# Fitting a nanobody to an alpha/beta hydrolase

How do you hold a surface where aromatic rings and prolines sit among charged side chains? Nonpolar patches favor burial, while polar groups need partners to replace the water they lose. This site, formed by helices and loops of an alpha/beta hydrolase family protein from Actinomycetes, presents both demands to a nanobody. All structures and binding effects described here are computed, not measured.

Target sequence: MGAPATEWFVSTFFREVHTYLRGYDGSARFRVRARIAEAVAARRPDIVMAHSLGSVATYEALWAYPHLKVDLLITLGSPLALPHAVFDRLEPAPVNGRGRRPPGVKQWVNLADPGDLVAIPPGGVEATFDGVDTDRSGSVAIHTFDFHLVANYLASPRVADLLGPGLA

Starting nanobody: QVQLQESGGGLVQPGGSLRLSCTASESLFRLSIMGWYRQISGKERELVARIYPGISSTDYSDSVKGRFTITRDNTKNTVYLQMNSLKRGDTAVYYCNAEKLKGYSAEEIWGQGTQVTVSS

Numbering runs sequentially along each chain, without an antibody scheme. Changes are always in the nanobody, and each variant is compared with the template, the best design so far.

1. Tyr104→Ser changes a CDR3 residue that lies against the target's Trp63, Pro92, Val95, Gly99 and Arg100 and hydrogen-bonds to the backbone of Arg98. The variant ranks far worse. It has no reliable predicted placement, probably because serine can neither cover the ring's surface nor reach as far with its hydroxyl.

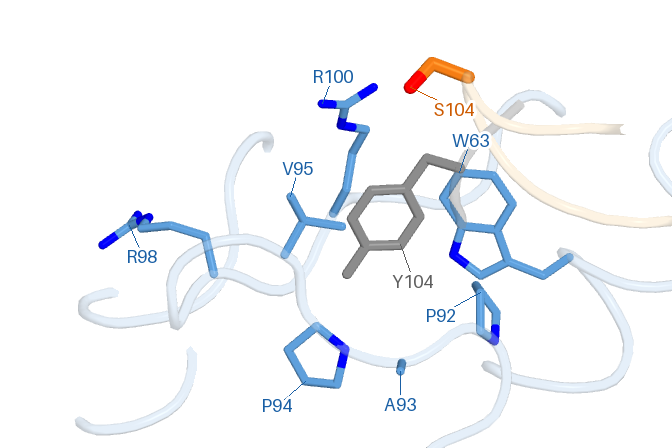
Tyr104→Ser overlaid on the earlier pose near target Trp63, Pro92 and Arg98, with the old side chain gray, the new one orange and target residues blue. Only one of the repeated predictions is pictured each time, with dashes for its possible hydrogen bonds; the description keeps to bonds found in a majority of the models.

2. Phe29→Tyr adds a hydroxyl to a CDR1 residue with no consistent target contact. The result is superior by the score and becomes the template. Tyr29 rests on the target's Gly26 and Phe30, and the nanobody's Arg30 gains salt bridges to target Asp25 and Glu91, although its Pro53 stops packing against target Phe30 and Tyr65. The gain may come from the loop settling differently.

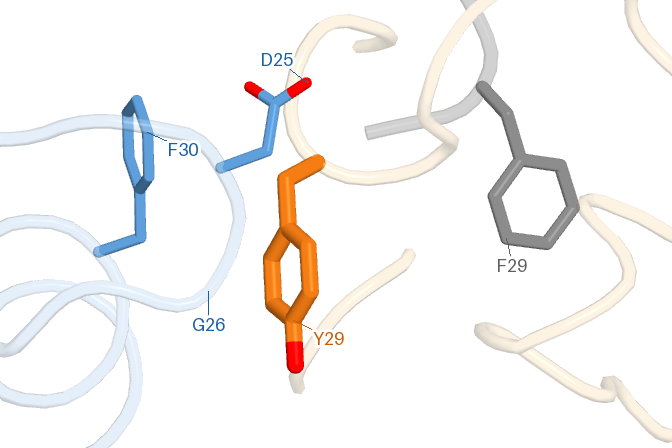
Phe29→Tyr beside target Asp25, Gly26 and Phe30, with the old binder overlaid on the new pose.

3. Leu101→Phe and Tyr104→Leu alter two CDR3 residues that share the target's Trp63 and Pro92. This pair ranks far worse, and the modelled binding mode is uncertain. An aromatic ring at 101 apparently does not replace the one at 104, though either change could be responsible.

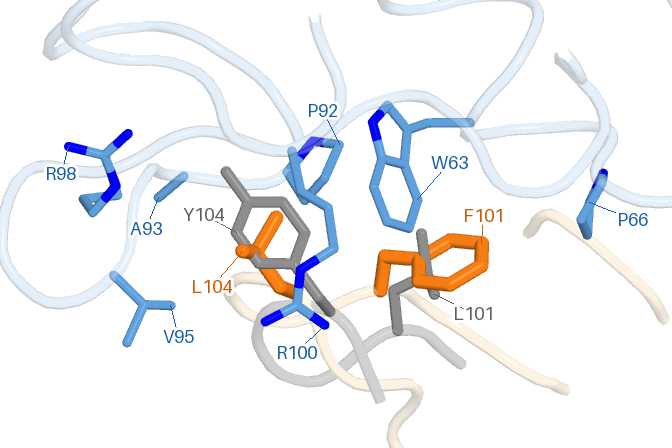
Leu101→Phe and Tyr104→Leu near target Trp63, Pro92 and Val95.

4. Tyr29→Ser removes the ring on target Gly26 and Phe30, while Tyr52→Gln removes a CDR2 ring on target Tyr65 and His67. By the score, the variant is far inferior. No dependable pose emerges. Both replacements are smaller and more polar, so lost packing is a plausible cause, at one site or both.

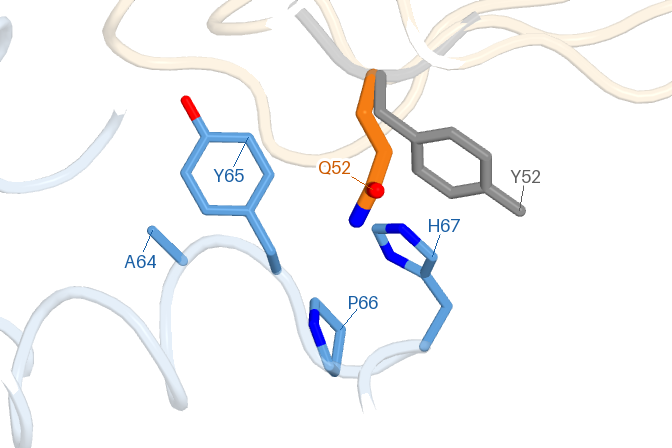
Tyr52→Gln overlaid on the earlier pose beside target Tyr65, Pro66 and His67.

5. Tyr52→Ala cuts back that same CDR2 ring, and Gly54→Val enlarges a residue that only grazes target Ala34 and Tyr65. Together they rank far worse, leaving the nanobody without a convincing placement. Alanine may leave a gap, and branched valine may strain a loop shaped around glycine.

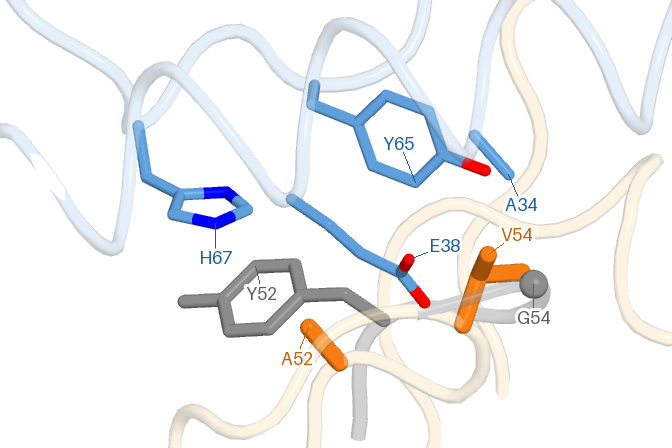
Tyr52→Ala and Gly54→Val near target Ala34, Glu38, Tyr65 and His67.

6. Tyr104→Leu now comes alone, replacing the ring beside target Trp63 and Pro92 and its hydrogen bond to Arg98. It is far inferior by the score, with no trustworthy pose. Being nonpolar is evidently not enough here. This change could also account for variant 3, so the effect of Phe101 remains unknown.

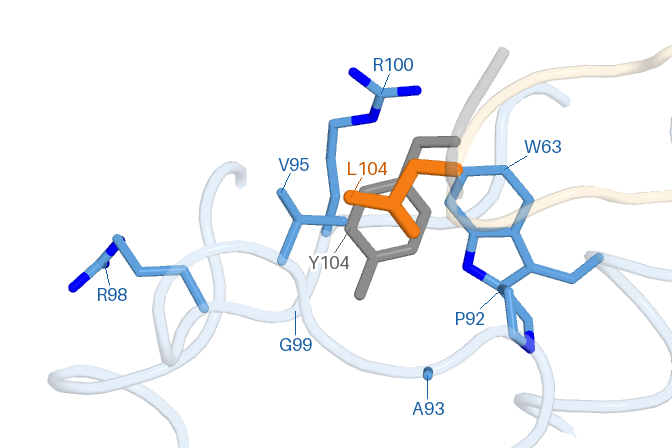
Tyr104→Leu among target Trp63, Pro92, Val95 and Arg98.

7. Ser57→Asp puts an acid at a CDR2 position that brushes target Ala41 and His67, and Tyr104→Lys replaces the CDR3 ring again. The combination ranks far worse and cannot be placed reliably. Lysine is long but has no flat face, and its charge would sit near target Arg98 and Arg100. It is the likelier culprit, though Asp57 is not tested separately.

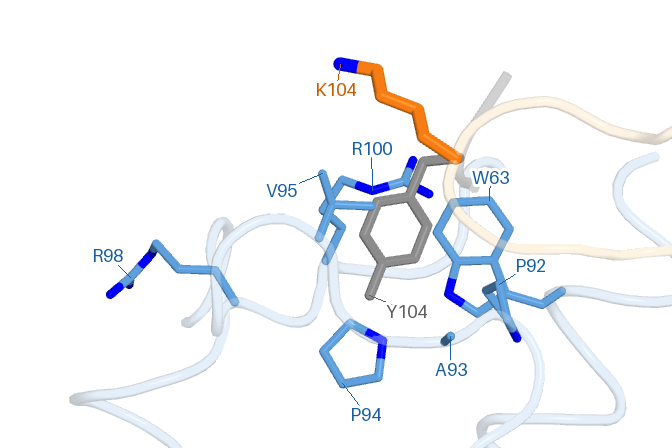
Tyr104→Lys near target Trp63, Pro92, Arg98 and Arg100.

8. Pro53→Thr changes a residue whose backbone hydrogen-bonds to target Tyr65, and Ser56→Asn changes one that bonds to target Glu38 through both backbone and side chain. The variant ranks worse. Thr53 keeps no consistent contact, and Asn56 merely skims Glu38. The nanobody's Ser32 gains contact with target Tyr65, but its Tyr29 leaves Gly26 and its Arg30 leaves Asp25. The lost CDR2 hydrogen bonds probably contribute.

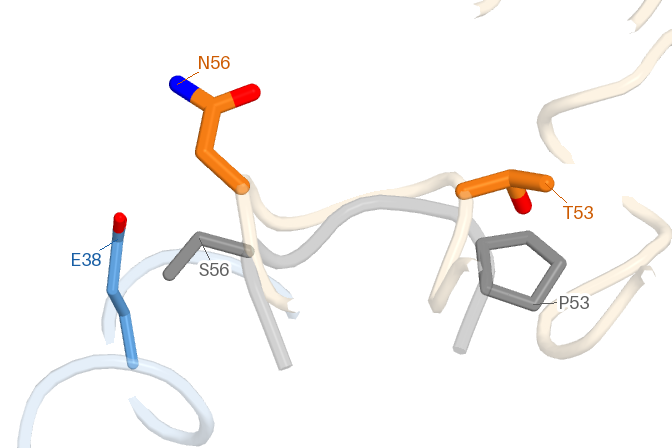
Pro53→Thr and Ser56→Asn with target Glu38.

9. Ile55→Pro replaces a CDR2 side chain nestled against target Ala34, Ala37, Glu38 and Tyr65. The score puts this variant far below the template, and its pose is unresolved. Proline has less reach and restricts the backbone, which may spoil both the packing and the neighboring bonds to Glu38.

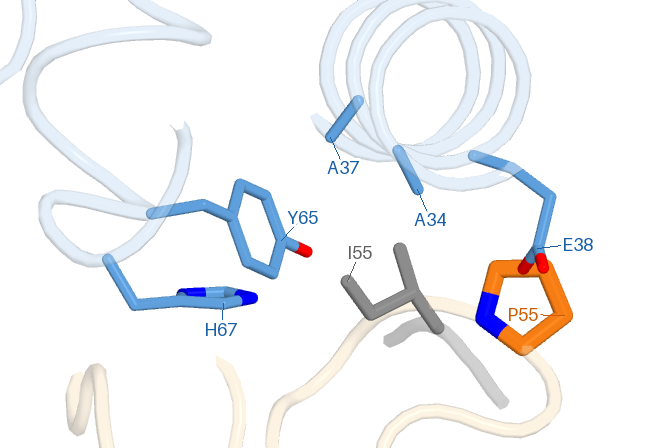
Ile55→Pro overlaid on the earlier pose near target Ala34, Ala37, Glu38 and Tyr65.

10. Pro53→Ile revisits the residue bonded to target Tyr65, and Ser57→Glu lengthens the one just touching target Ala41 and His67. This design ranks better, and both changes enter the template. Ile53 keeps the backbone bond and Glu57 gains a hydrogen bond to His67, while the nanobody's Arg30 loses both salt bridges. Glutamate's reach may help, but the credit belongs to the pair.

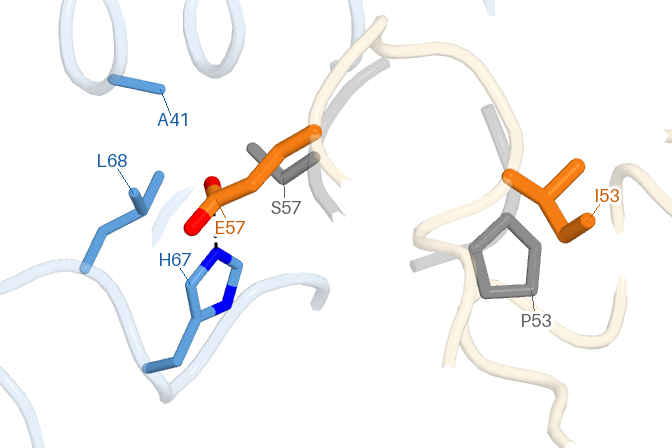
Pro53→Ile and Ser57→Glu near target Ala41, His67 and Leu68.

11. Tyr29→Leu replaces a ring now resting on target Phe30 alone, and Ser32→Tyr enlarges a CDR1 residue in slight contact with target Ala64 and Tyr65. The pair is superior by the score and is carried forward. Leu29 still meets Phe30, while Tyr32 lies against Phe30, Ala64 and Tyr65 and hydrogen-bonds to target Arg33. Filling this space with a ring is a likely benefit, though neither change is isolated.

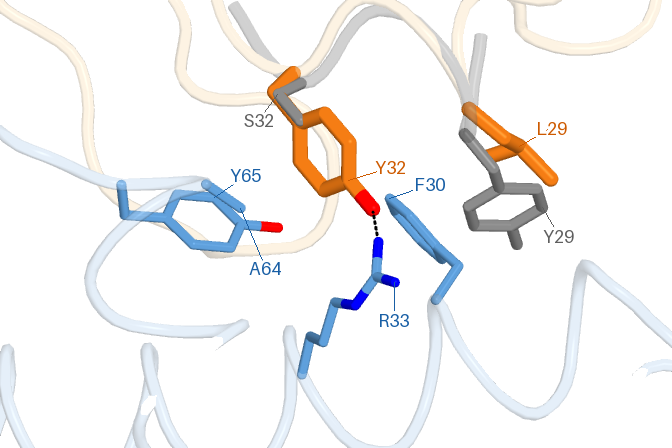
Tyr29→Leu and Ser32→Tyr beside target Phe30, Arg33, Ala64 and Tyr65.

12. Ile55→Leu moves a branch in the side chain touching target Ala34, Ala37, Glu38 and Tyr65. The ranking is essentially unchanged, and the template keeps isoleucine. Leucine meets the same residues, suggesting that nonpolar bulk matters more here than the exact branching.

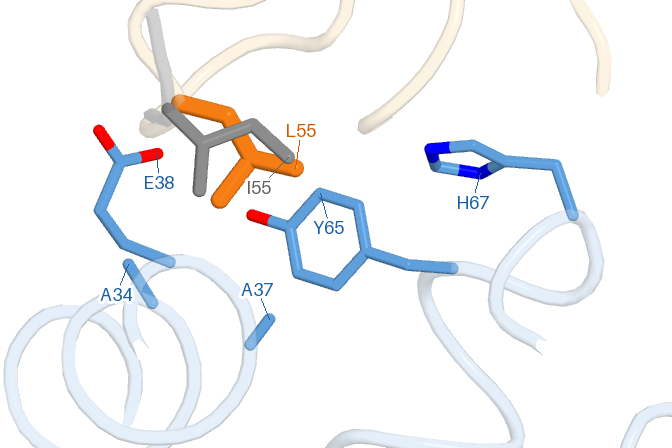
Ile55→Leu against target Ala34, Ala37, Glu38 and Tyr65.

13. Tyr32→Leu replaces the ring spanning target Phe30, Arg33, Ala64 and Tyr65, while Tyr104→Trp enlarges the ring bonded to target Arg98. The variant is far inferior by the score. Leu32 retains only Ala64, and Trp104 keeps tyrosine's packing partners but loses the hydrogen bond. The nanobody's Ile33 and Leu101 also lose target Pro66 and Trp63, respectively, although Glu57 gains packing on His67. Either missing tyrosine could explain the drop.

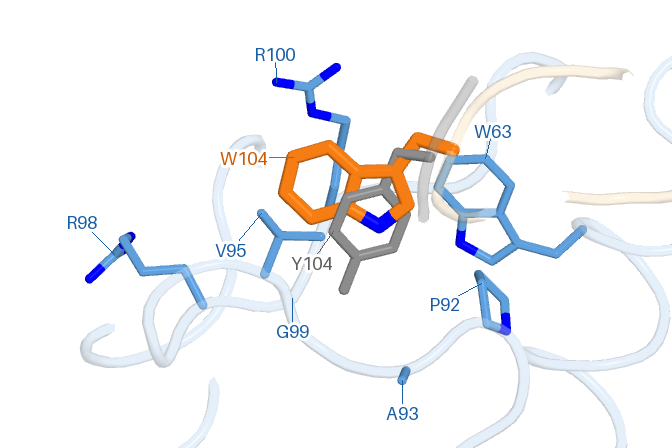
Tyr104→Trp among target Trp63, Pro92, Arg98 and Arg100.

14. Tyr52→Ser removes the ring on target Tyr65 and His67, and Tyr104→Met removes the one beside target Trp63 and Pro92. This combination ranks far worse, with no credible pose. Neither a small hydroxyl group nor a flexible thioether resembles a broad, rigid ring, so both sites may suffer.

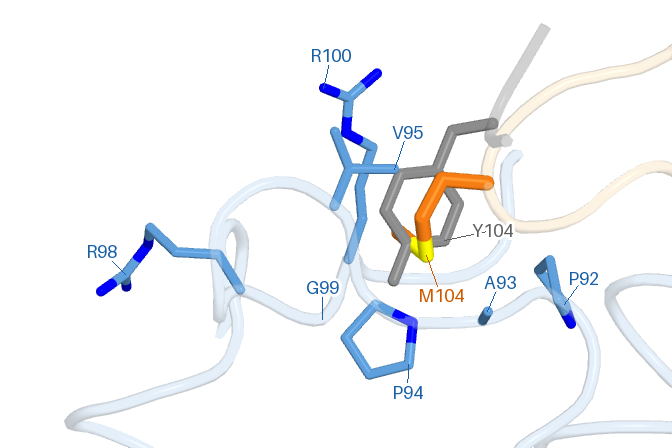
Tyr104→Met overlaid on the earlier pose near target Pro92, Val95, Arg98 and Arg100.

15. Ser56→Gly deletes the side chain of the residue hydrogen-bonded to target Glu38. On its own, it ranks far worse. Even the backbone bond disappears, suggesting that serine also steadies the loop. CDR1 contacts shift too: Tyr32 trades target Phe30 and Arg33 for Pro66, Ile33 loses Pro66, and the nanobody's Arg30 meets target Phe30.

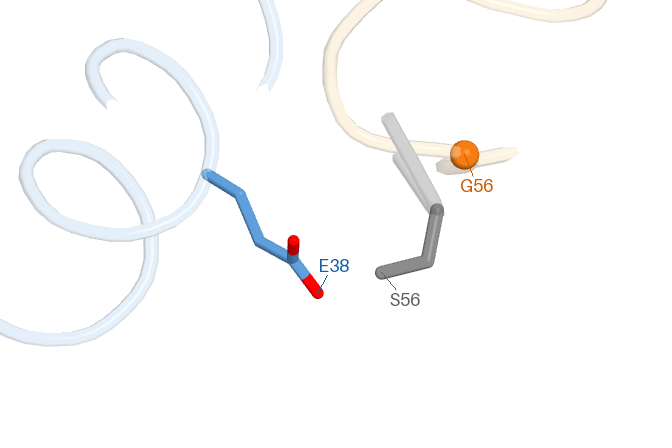
Ser56→Gly beside target Glu38.

The best design is variant 11, which differs from the start by Phe29→Leu, Ser32→Tyr, Pro53→Ile and Ser57→Glu. It ranks far better than the starting nanobody, and its predicted interface is moderately confident. In the final model, Ile53 also touches target Phe30, and Glu57 forms a salt bridge with target Arg44.

Final nanobody: QVQLQESGGGLVQPGGSLRLSCTASESLLRLYIMGWYRQISGKERELVARIYIGISETDYSDSVKGRFTITRDNTKNTVYLQMNSLKRGDTAVYYCNAEKLKGYSAEEIWGQGTQVTVSS

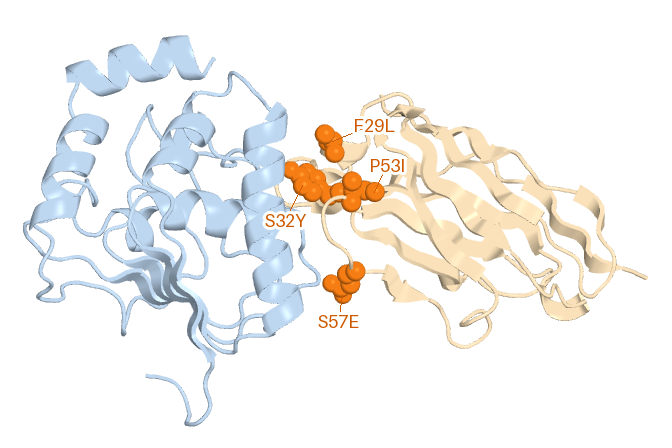
The final complex, with the target pale blue, the binder pale orange and side chains that differ from the start as orange spheres.

For this target, the predictions most clearly favor three nanobody positions. Tyr104 supplies a ring for the patch around target Trp63 and Pro92, alongside Leu101, and a hydrogen bond to the Arg98 backbone. Ser56 supplies a small hydrogen-bond donor for target Glu38. Position 55 takes isoleucine or leucine against the helix bearing target Ala34 and Ala37.

With less certainty, because the evidence comes from paired changes, the predictions favor tyrosines at nanobody positions 32 and 52 around target Tyr65, nonpolar side chains at 29 and 53 against target Phe30, and glutamate at 57 facing target Arg44 and His67. They argue against proline at 55, glycine at 56 and replacing Tyr104, since every variant that does so ranks far worse.